# Side-chain recognition of a DUF3617 family protein by a minibinder

The target was a DUF3617 family protein from Hyphomicrobium.

Target sequence: MKTVMPRLLRPIPLGLMGAAIMAIETTKPAGAEELPLRRPGLWQLTTVAETIGMKTFETCITQSDSIITGVGQQNCTTSKVLRLGDELYVDVECKTDSGKQKTSTVLTGDFATWYRAMSKMTFDPPEGGISNMGVTVDGKYLGSKCMP

Starting binder sequence: MSSESQLEEVLDILAELIKYLDERDDRQGKQKYEIFSELYDKLKEAAESGDPAKVIVVLREIRALIFIMKQFGSSDEKNIYQRLRRAVSRFLQ

Computed backbone of the complex, before any changes:
Amino acid sequence: MKTVMPRLLRPIPLGLMGAAIMAIETTKPAGAEELPLRRPGLWQLTTVAETIGMKTFETCITQSDSIITGVGQQNCTTSKVLRLGDELYVDVECKTDSGKQKTSTVLTGDFATWYRAMSKMTFDPPEGGISNMGVTVDGKYLGSKCMP
Amino acid sequence: MSSESQLEEVLDILAELIKYLDERDDRQGKQKYEIFSELYDKLKEAAESGDPAKVIVVLREIRALIFIMKQFGSSDEKNIYQRLRRAVSRFLQ
Repeated sequence: MKTVMPRLLRPIPLGLMGAAIMAIETTKPAGAEELPLRRPGLWQLTTVAETIGMKTFETCITQSDSIITGVGQQNCTTSKVLRLGDELYVDVECKTDSGKQKTSTVLTGDFATWYRAMSKMTFDPPEGGISNMGVTVDGKYLGSKCMP
Repeated sequence: MSSESQLEEVLDILAELIKYLDERDDRQGKQKYEIFSELYDKLKEAAESGDPAKVIVVLREIRALIFIMKQFGSSDEKNIYQRLRRAVSRFLQ
């Protein structure tokens, strides 16, 4: 018995390994996780904030409706979108006539059947004696028709 | 601008929004119309009370709702919401 001759084993050509090293990818800026797009159509929003309690209403969402306002606007700066598990974290700070407004948002869900957004706004200087405000929104997809 | 003049501006923009929502003649418009009409009435009652603290409470409610509508709603009313937000902020400064 012998096994003296594994001539069938050949070295892998170095050219294949060299080609793999030459891939230069254009990198996105750090923090370029993409914000989710809500499925276009009719959504039911259930909203909770200390000052308004619970409100429920329907709204039509299109492909142009960003889930985070201020992204790409001249007067606003957007943080990197950070994913931690099933949650997305994003901050937007905007300069307004009345000062600065920072909004920190945590997003979860599939954005096709449901989502939750938890936002905290901070006002500097305070507005009406309040320096921050919290809002929770639960979205539920109702269908592709936004009504007649 | 005086406080009375600033509040009148808020009421005028809010009335404009309510009229727009009423004219939509759809379920989304009707739901929002009911919400903002209630706030309009609350703001008028607060103004008539002569208590500035009651006015500020209602303006904070409007601010929270405008944030929700601008951030998570459709773009259809965003111009009016932006104008309303600015008027509320001028009063609350």

The structures and binding effects described here, however plausible, were computed rather than measured.

1. The first mutant changed the binder from R to I at position 60, F to L at 72 and R to Y at 85. R60 had hydrogen-bonded to target G128, F72 had touched target R38, I67, A117 and V137, and R85 had paired with target E127. Compared with the starting design, the mutant was predicted to reduce affinity. All these contacts disappeared, and L72 lay against target F57 instead. Both polar and nonpolar losses probably contributed.

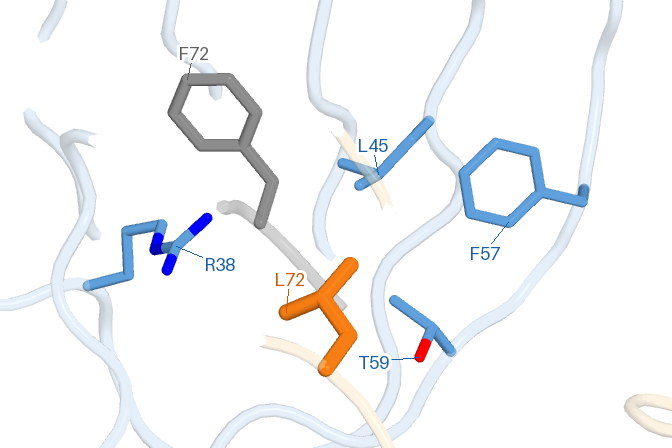
F to L at position 72 near target R38, L45, F57 and T59, with the old binder laid onto the new pose (old side chain gray, new orange, target residues blue). In every panel, a dashed line is a polar contact in that particular model; the text goes by what most predictions agree on, which may be fewer bonds.

2. Next came M to V at position 69, G to Y at 73 and R to N at 86. M69 had touched target F57, G73 had grazed the target, and R86 had paired with target D97. Introduced into the starting binder, these changes were a large setback for predicted binding. V69 still reached F57, but the salt bridge vanished and Y73 found no stable partner. Position 73 may have had little room for a side chain.

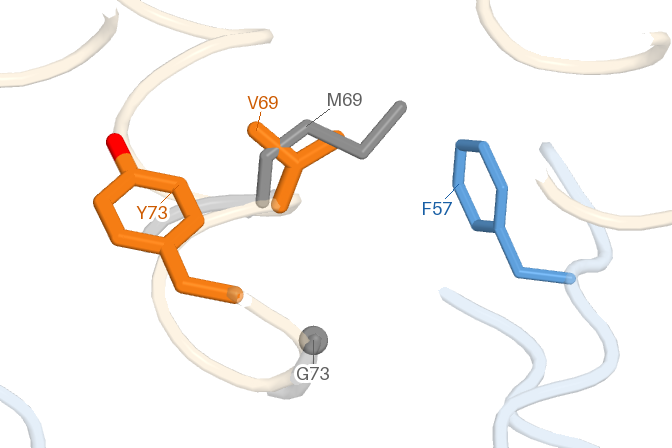
G to Y at position 73 and M to V at 69 near target F57, with the old binder laid onto the new pose.

3. This mutant carried A to M at position 64 and K to L at 70. A64 had touched only target M133, while the K70 backbone had hydrogen-bonded to target T69. Predicted recognition was improved over the starting design, and the mutant became the current lead. L70 kept the backbone bond, and M64 extended across target A49, I52, M133, G134 and V135. Flexible methionine plausibly filled a nonpolar patch that alanine had left open, although the changes were not tested separately.

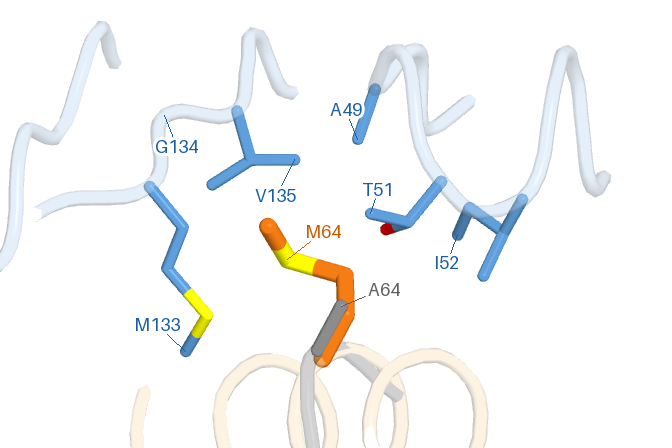
A to M at position 64 among target A49, T51, I52, M133, G134 and V135.

4. The changes were Q to M at position 28, F to L at 72 and L to A at 92. Q28 had hydrogen-bonded to the backbones of target C60 and C146, F72 had met target I67, A117 and V137, and L92 had rested on target E127 and G128. Compared with the current lead, the mutant was predicted to reduce affinity sharply. M28 lost those hydrogen bonds, L72 shifted to target L45 and F57, and A92 retained only a backbone bond. Several anchors apparently weakened together.

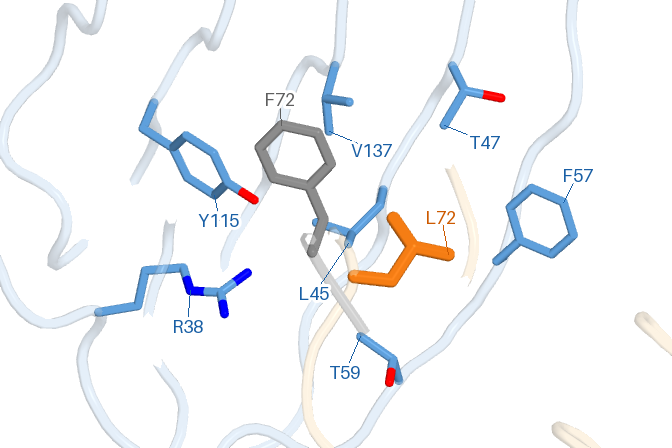
F to L at position 72 near target R38, L45, F57 and V137.

5. I to A at position 56 accompanied G to N at 73; both old residues had only brushed the target. The pair was a major setback for predicted binding. Neither replacement made a lasting contact, and binder Q28 lost its bond to target C60. Local contacts explained little, though glycine may have permitted a backbone turn that asparagine and tyrosine disfavored.

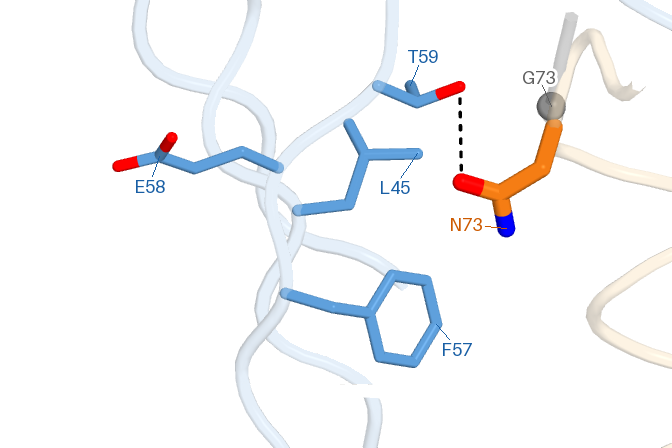
G to N at position 73 near target L45, F57, E58 and T59.

6. This mutant combined F to L at position 67, L to V at 92 and Q to K at 93. F67 had covered target T103, S119, M121 and V135, L92 had met target E127 and G128, and Q93 had touched target S98. Modelled recognition was much poorer than in the current lead. L67 reached only target F123, and V92 nearly lost contact, although K93 formed a backbone bond with G128. Leucine probably could not cover the strands as the broad ring had.

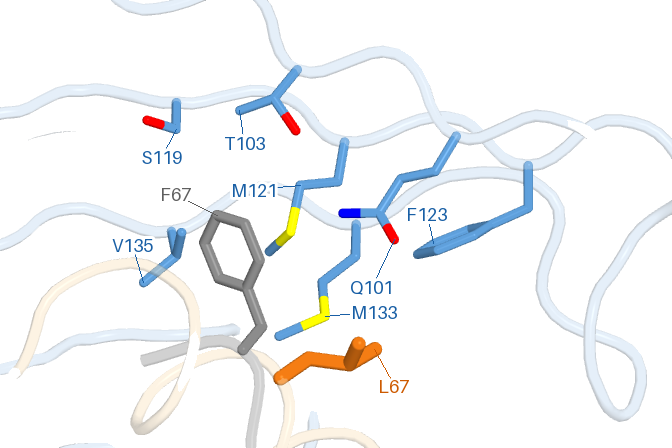
F to L at position 67 near target T103, S119, M121, F123 and V135.

7. Here the changes were M to Q at position 69, Q to N at 71 and Q to A at 93. The old residues had contacted, respectively, target F57, I68 and T69, and S98. Against the current lead, a steep fall in affinity was predicted. All the replacements largely withdrew, and binder Q31 and K32 also left F57. Polar glutamine may have been a poor neighbor for that aromatic ring.

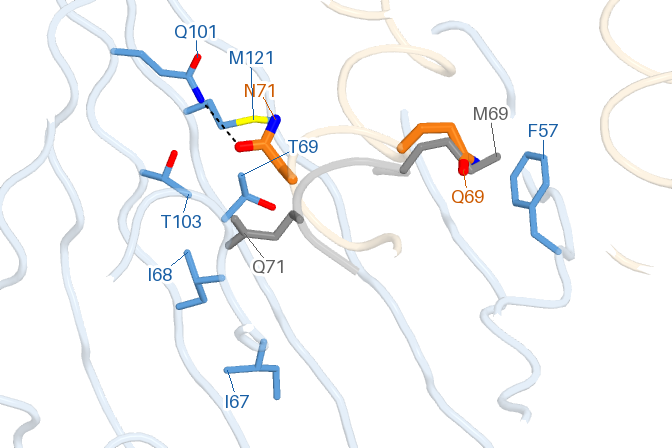
Q to N at position 71 and M to Q at 69 near target F57, I67, I68 and T69.

8. F to M at position 72 came with S to G at 75 and R to K at 85. F72 had occupied its site by target I67, A117 and V137, S75 had hydrogen-bonded to target D65, and R85 had scarcely reached the target. These changes were a setback for predicted binding. G75 lost the D65 bonds, and M72 moved toward target L45, F57 and T59. Like leucine, methionine seemed unable to hold the ring's site.

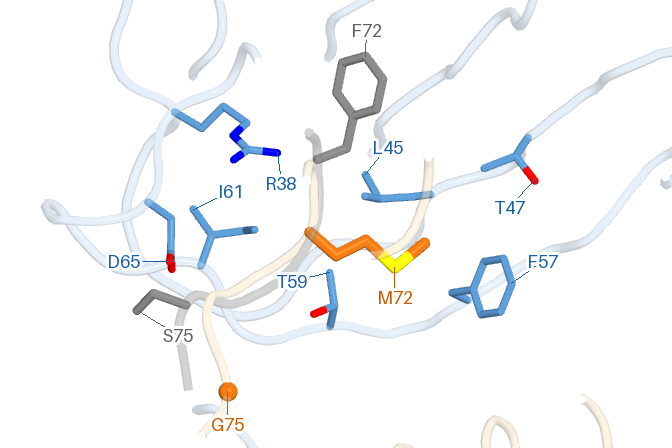
F to M at position 72 and S to G at 75 near target L45, F57, T59 and D65.

9. Q to L was introduced at both positions 28 and 71. These glutamines had hydrogen-bonded to target C60 and C146, and to target T69, respectively. Predicted recognition was far poorer than in the current lead. L28 kept some packing without the bonds, while L71 reached target T103 and M121 and bonded to T69 through its backbone. Added nonpolar contact apparently did not compensate for the lost amides.

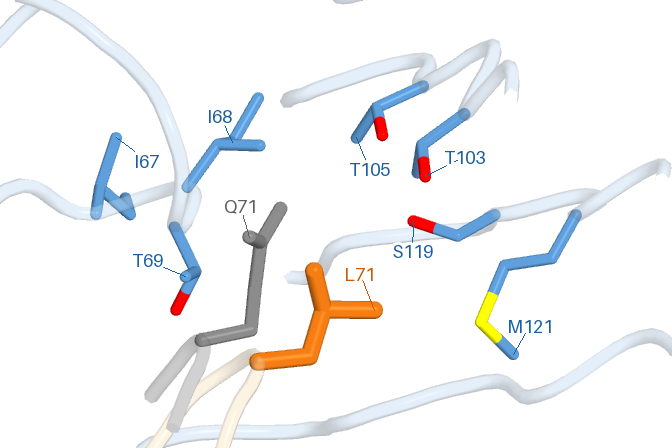
Q to L at position 71 near target I68, T69, T103 and M121.

10. The next mutant had K to R at position 32 and L to I at 70. K32 had lain against target F57 and hydrogen-bonded to target T59; the L70 backbone had bonded to target T69. Compared with the current lead, it was predicted to reduce affinity. I70 kept its bond, and R32 added one to target E58, but binder positions 31, 32 and 35 all left F57. Covering that ring may have mattered more than the extra bond.

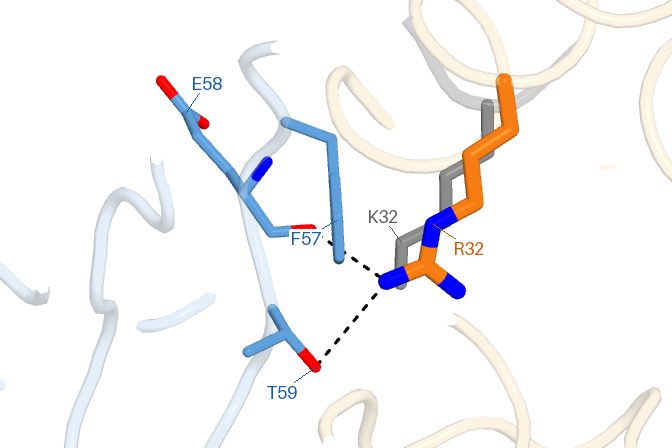
K to R at position 32 near target F57, E58 and T59.

11. This mutant joined E to W at position 38, M to H at 64 and Q to W at 71. E38 had grazed target K55, M64 had filled its nonpolar patch, and Q71 had hydrogen-bonded to target T69. The set was a severe setback for computed binding. W38 touched K55, and W71 reached target V92 and T103 but lost its hydrogen bonding. H64 gained bonds to target T51 and G134 while leaving I52 and V135. The rings probably fitted less well despite their new contacts.

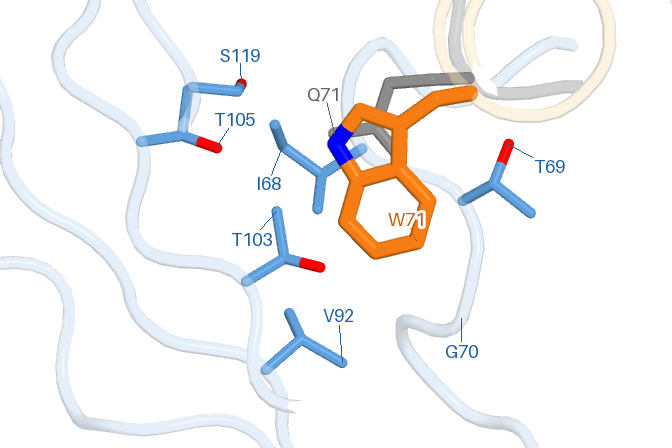
Q to W at position 71 near target I68, T69, V92 and T103.

12. Q to M at position 28 was paired with Q to L at 71, replacing the amides bonded to target C60, C146 and T69. Predicted recognition fell far below that of the current lead. M28 packed without hydrogen bonding, and L71 again met target T103 and M121. The resemblance to mutant 9 suggested that at least one position needed a polar side chain.

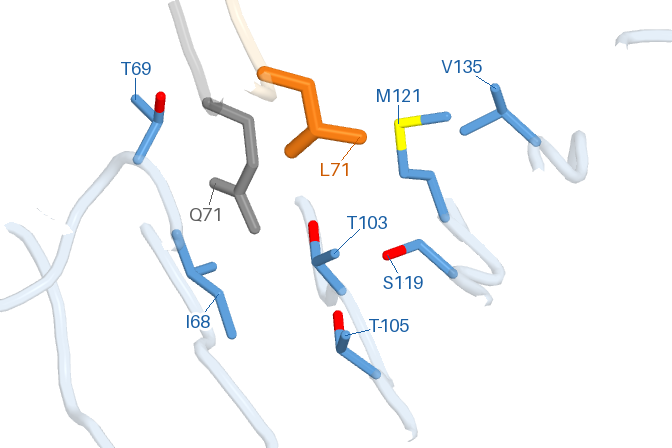
Q to L at position 71 near target I68, T69, T103 and M121.

13. The changes were D to E at position 26 and M to Y at 64. D26 had skimmed target M147 and P148, and M64 had spanned the patch from target A49 to V135. Relative to the current lead, the pair was predicted to reduce affinity greatly. E26 made no lasting contact, and Y64 gained target T51 but lost G134 and V135. As with histidine, a rigid ring seemed ill suited to this surface.

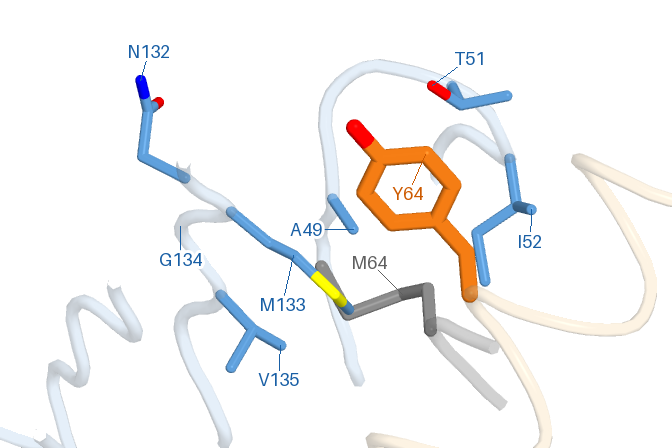
M to Y at position 64 near target A49, T51, I52, M133 and V135.

14. This mutant carried R to K at position 63, L to M at 65 and Q to N at 71. R63 had contacted target F123 and E127, L65 target I52, and Q71 target I68 and T69. Together the changes were an improvement for predicted binding, and the mutant became the current lead. K63 and M65 kept their partners, N71 formed a backbone bond with target I68, and binder F72 also reached that residue. A closer local fit was possible, but N71 had also appeared in mutant 7 and could not be credited alone.

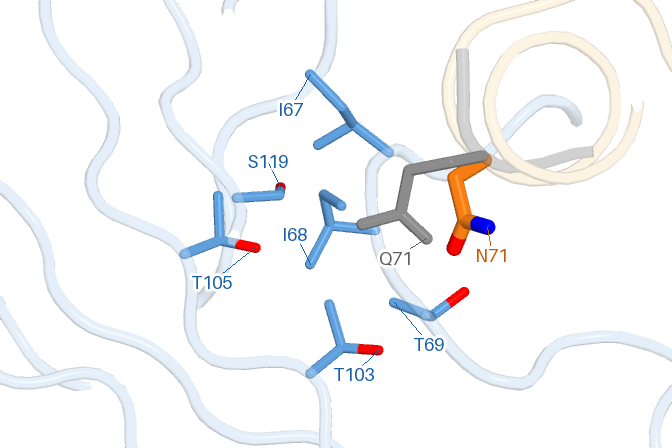
Q to N at position 71 near target I67, I68 and T69.

15. Next were I to N at position 56, K to H at 63 and F to T at 72. I56 had touched target G128, K63 had paired with target E127, and F72 had contacted target I67, I68, A117 and V137. Predicted recognition was poorer than in the current lead. N56 lost contact, H63 exchanged the salt bridge for a hydrogen bond, and T72 kept V137 but left I67, I68 and A117. Lost charge and nonpolar surface were plausible causes.

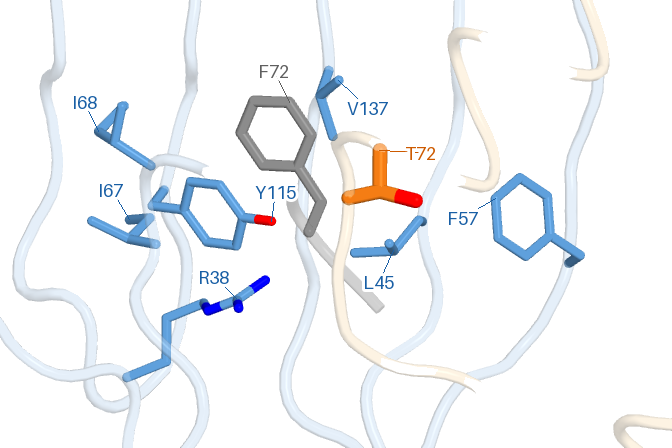
F to T at position 72 near target R38, L45, I67, I68 and V137.

16. R to Q at position 60 accompanied I to T at 80. R60 had bonded to the target G128 backbone and touched target I130; I80 had no regular partner. The mutant was predicted roughly to preserve affinity, and the current lead was retained. Q60 kept both contacts and added a bond to the target E127 backbone, while T80 stayed clear. A neutral hydrogen-bond donor apparently sufficed at position 60.

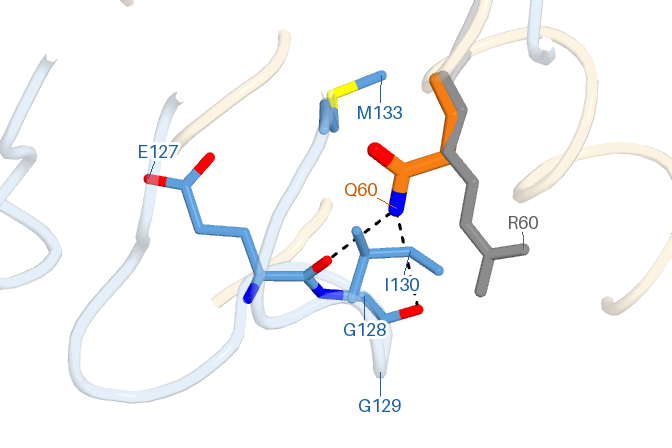
R to Q at position 60 near target E127, G128 and I130.

17. This mutant combined K to V at position 32, R to Q at 60 and Q to E at 82. K32 had met target F57 and T59, R60 target G128 and I130, and Q82 had grazed target Q73. The set was about neutral for predicted binding and was not carried forward. Q60 behaved as before, and E82 made no lasting contact. V32 lost the T59 bond but, unlike arginine, stayed against F57, suggesting that this packing mattered more.

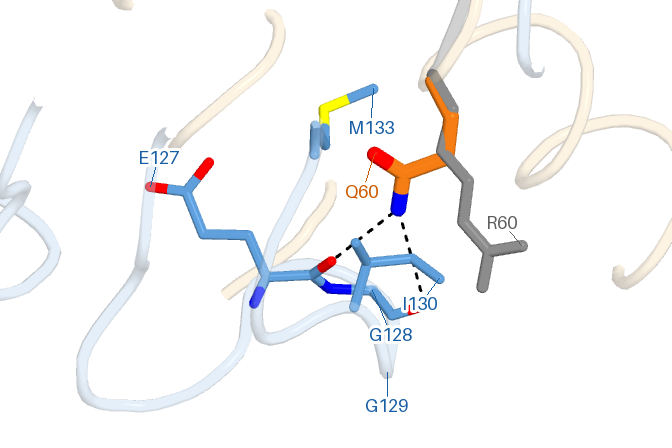
R to Q at position 60 near target E127, G128, I130 and M133.

The best design was mutant 14, with a confidently modelled interface and predicted binding far better than at the start. It carried R to K at position 63, A to M at 64, L to M at 65, K to L at 70 and Q to N at 71.

Final binder sequence: MSSESQLEEVLDILAELIKYLDERDDRQGKQKYEIFSELYDKLKEAAESGDPAKVIVVLREIKMMIFIMLNFGSSDEKNIYQRLRRAVSRFLQ

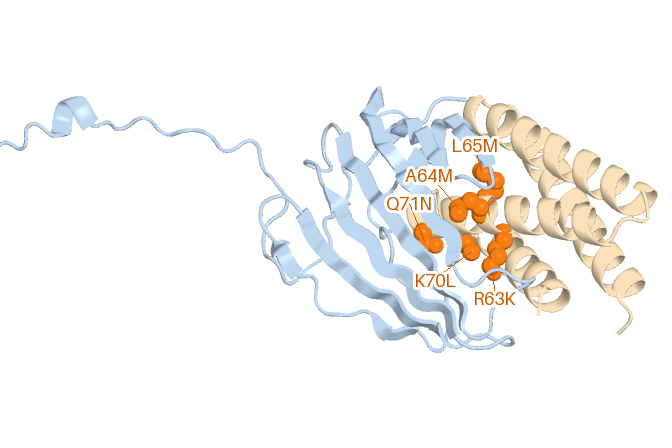
The final complex, with the target pale blue, the binder pale orange and the side chains that differ from the start as orange spheres.

The predictions favored a nonpolar core on the target's strands: flexible methionine at binder position 64, phenylalanine at 67 and 72, and binder residues 32, 35, 68 and 69 covering target F57. Around it they favored glutamine at 28 for the target C60 backbone, a hydrogen-bond donor at 60 for target G128, a positive charge at 63 for target E127, a small amide at 71, glycine at 73, serine at 75 for target D65, and leucine at 92. They disfavored rings at 64, smaller or nonaromatic residues at 67 and 72, nonpolar replacements at 28 and 71, and any side chain tried at 73. Because every mutant combined changes, these preferences remained inferences, firmest where they recurred.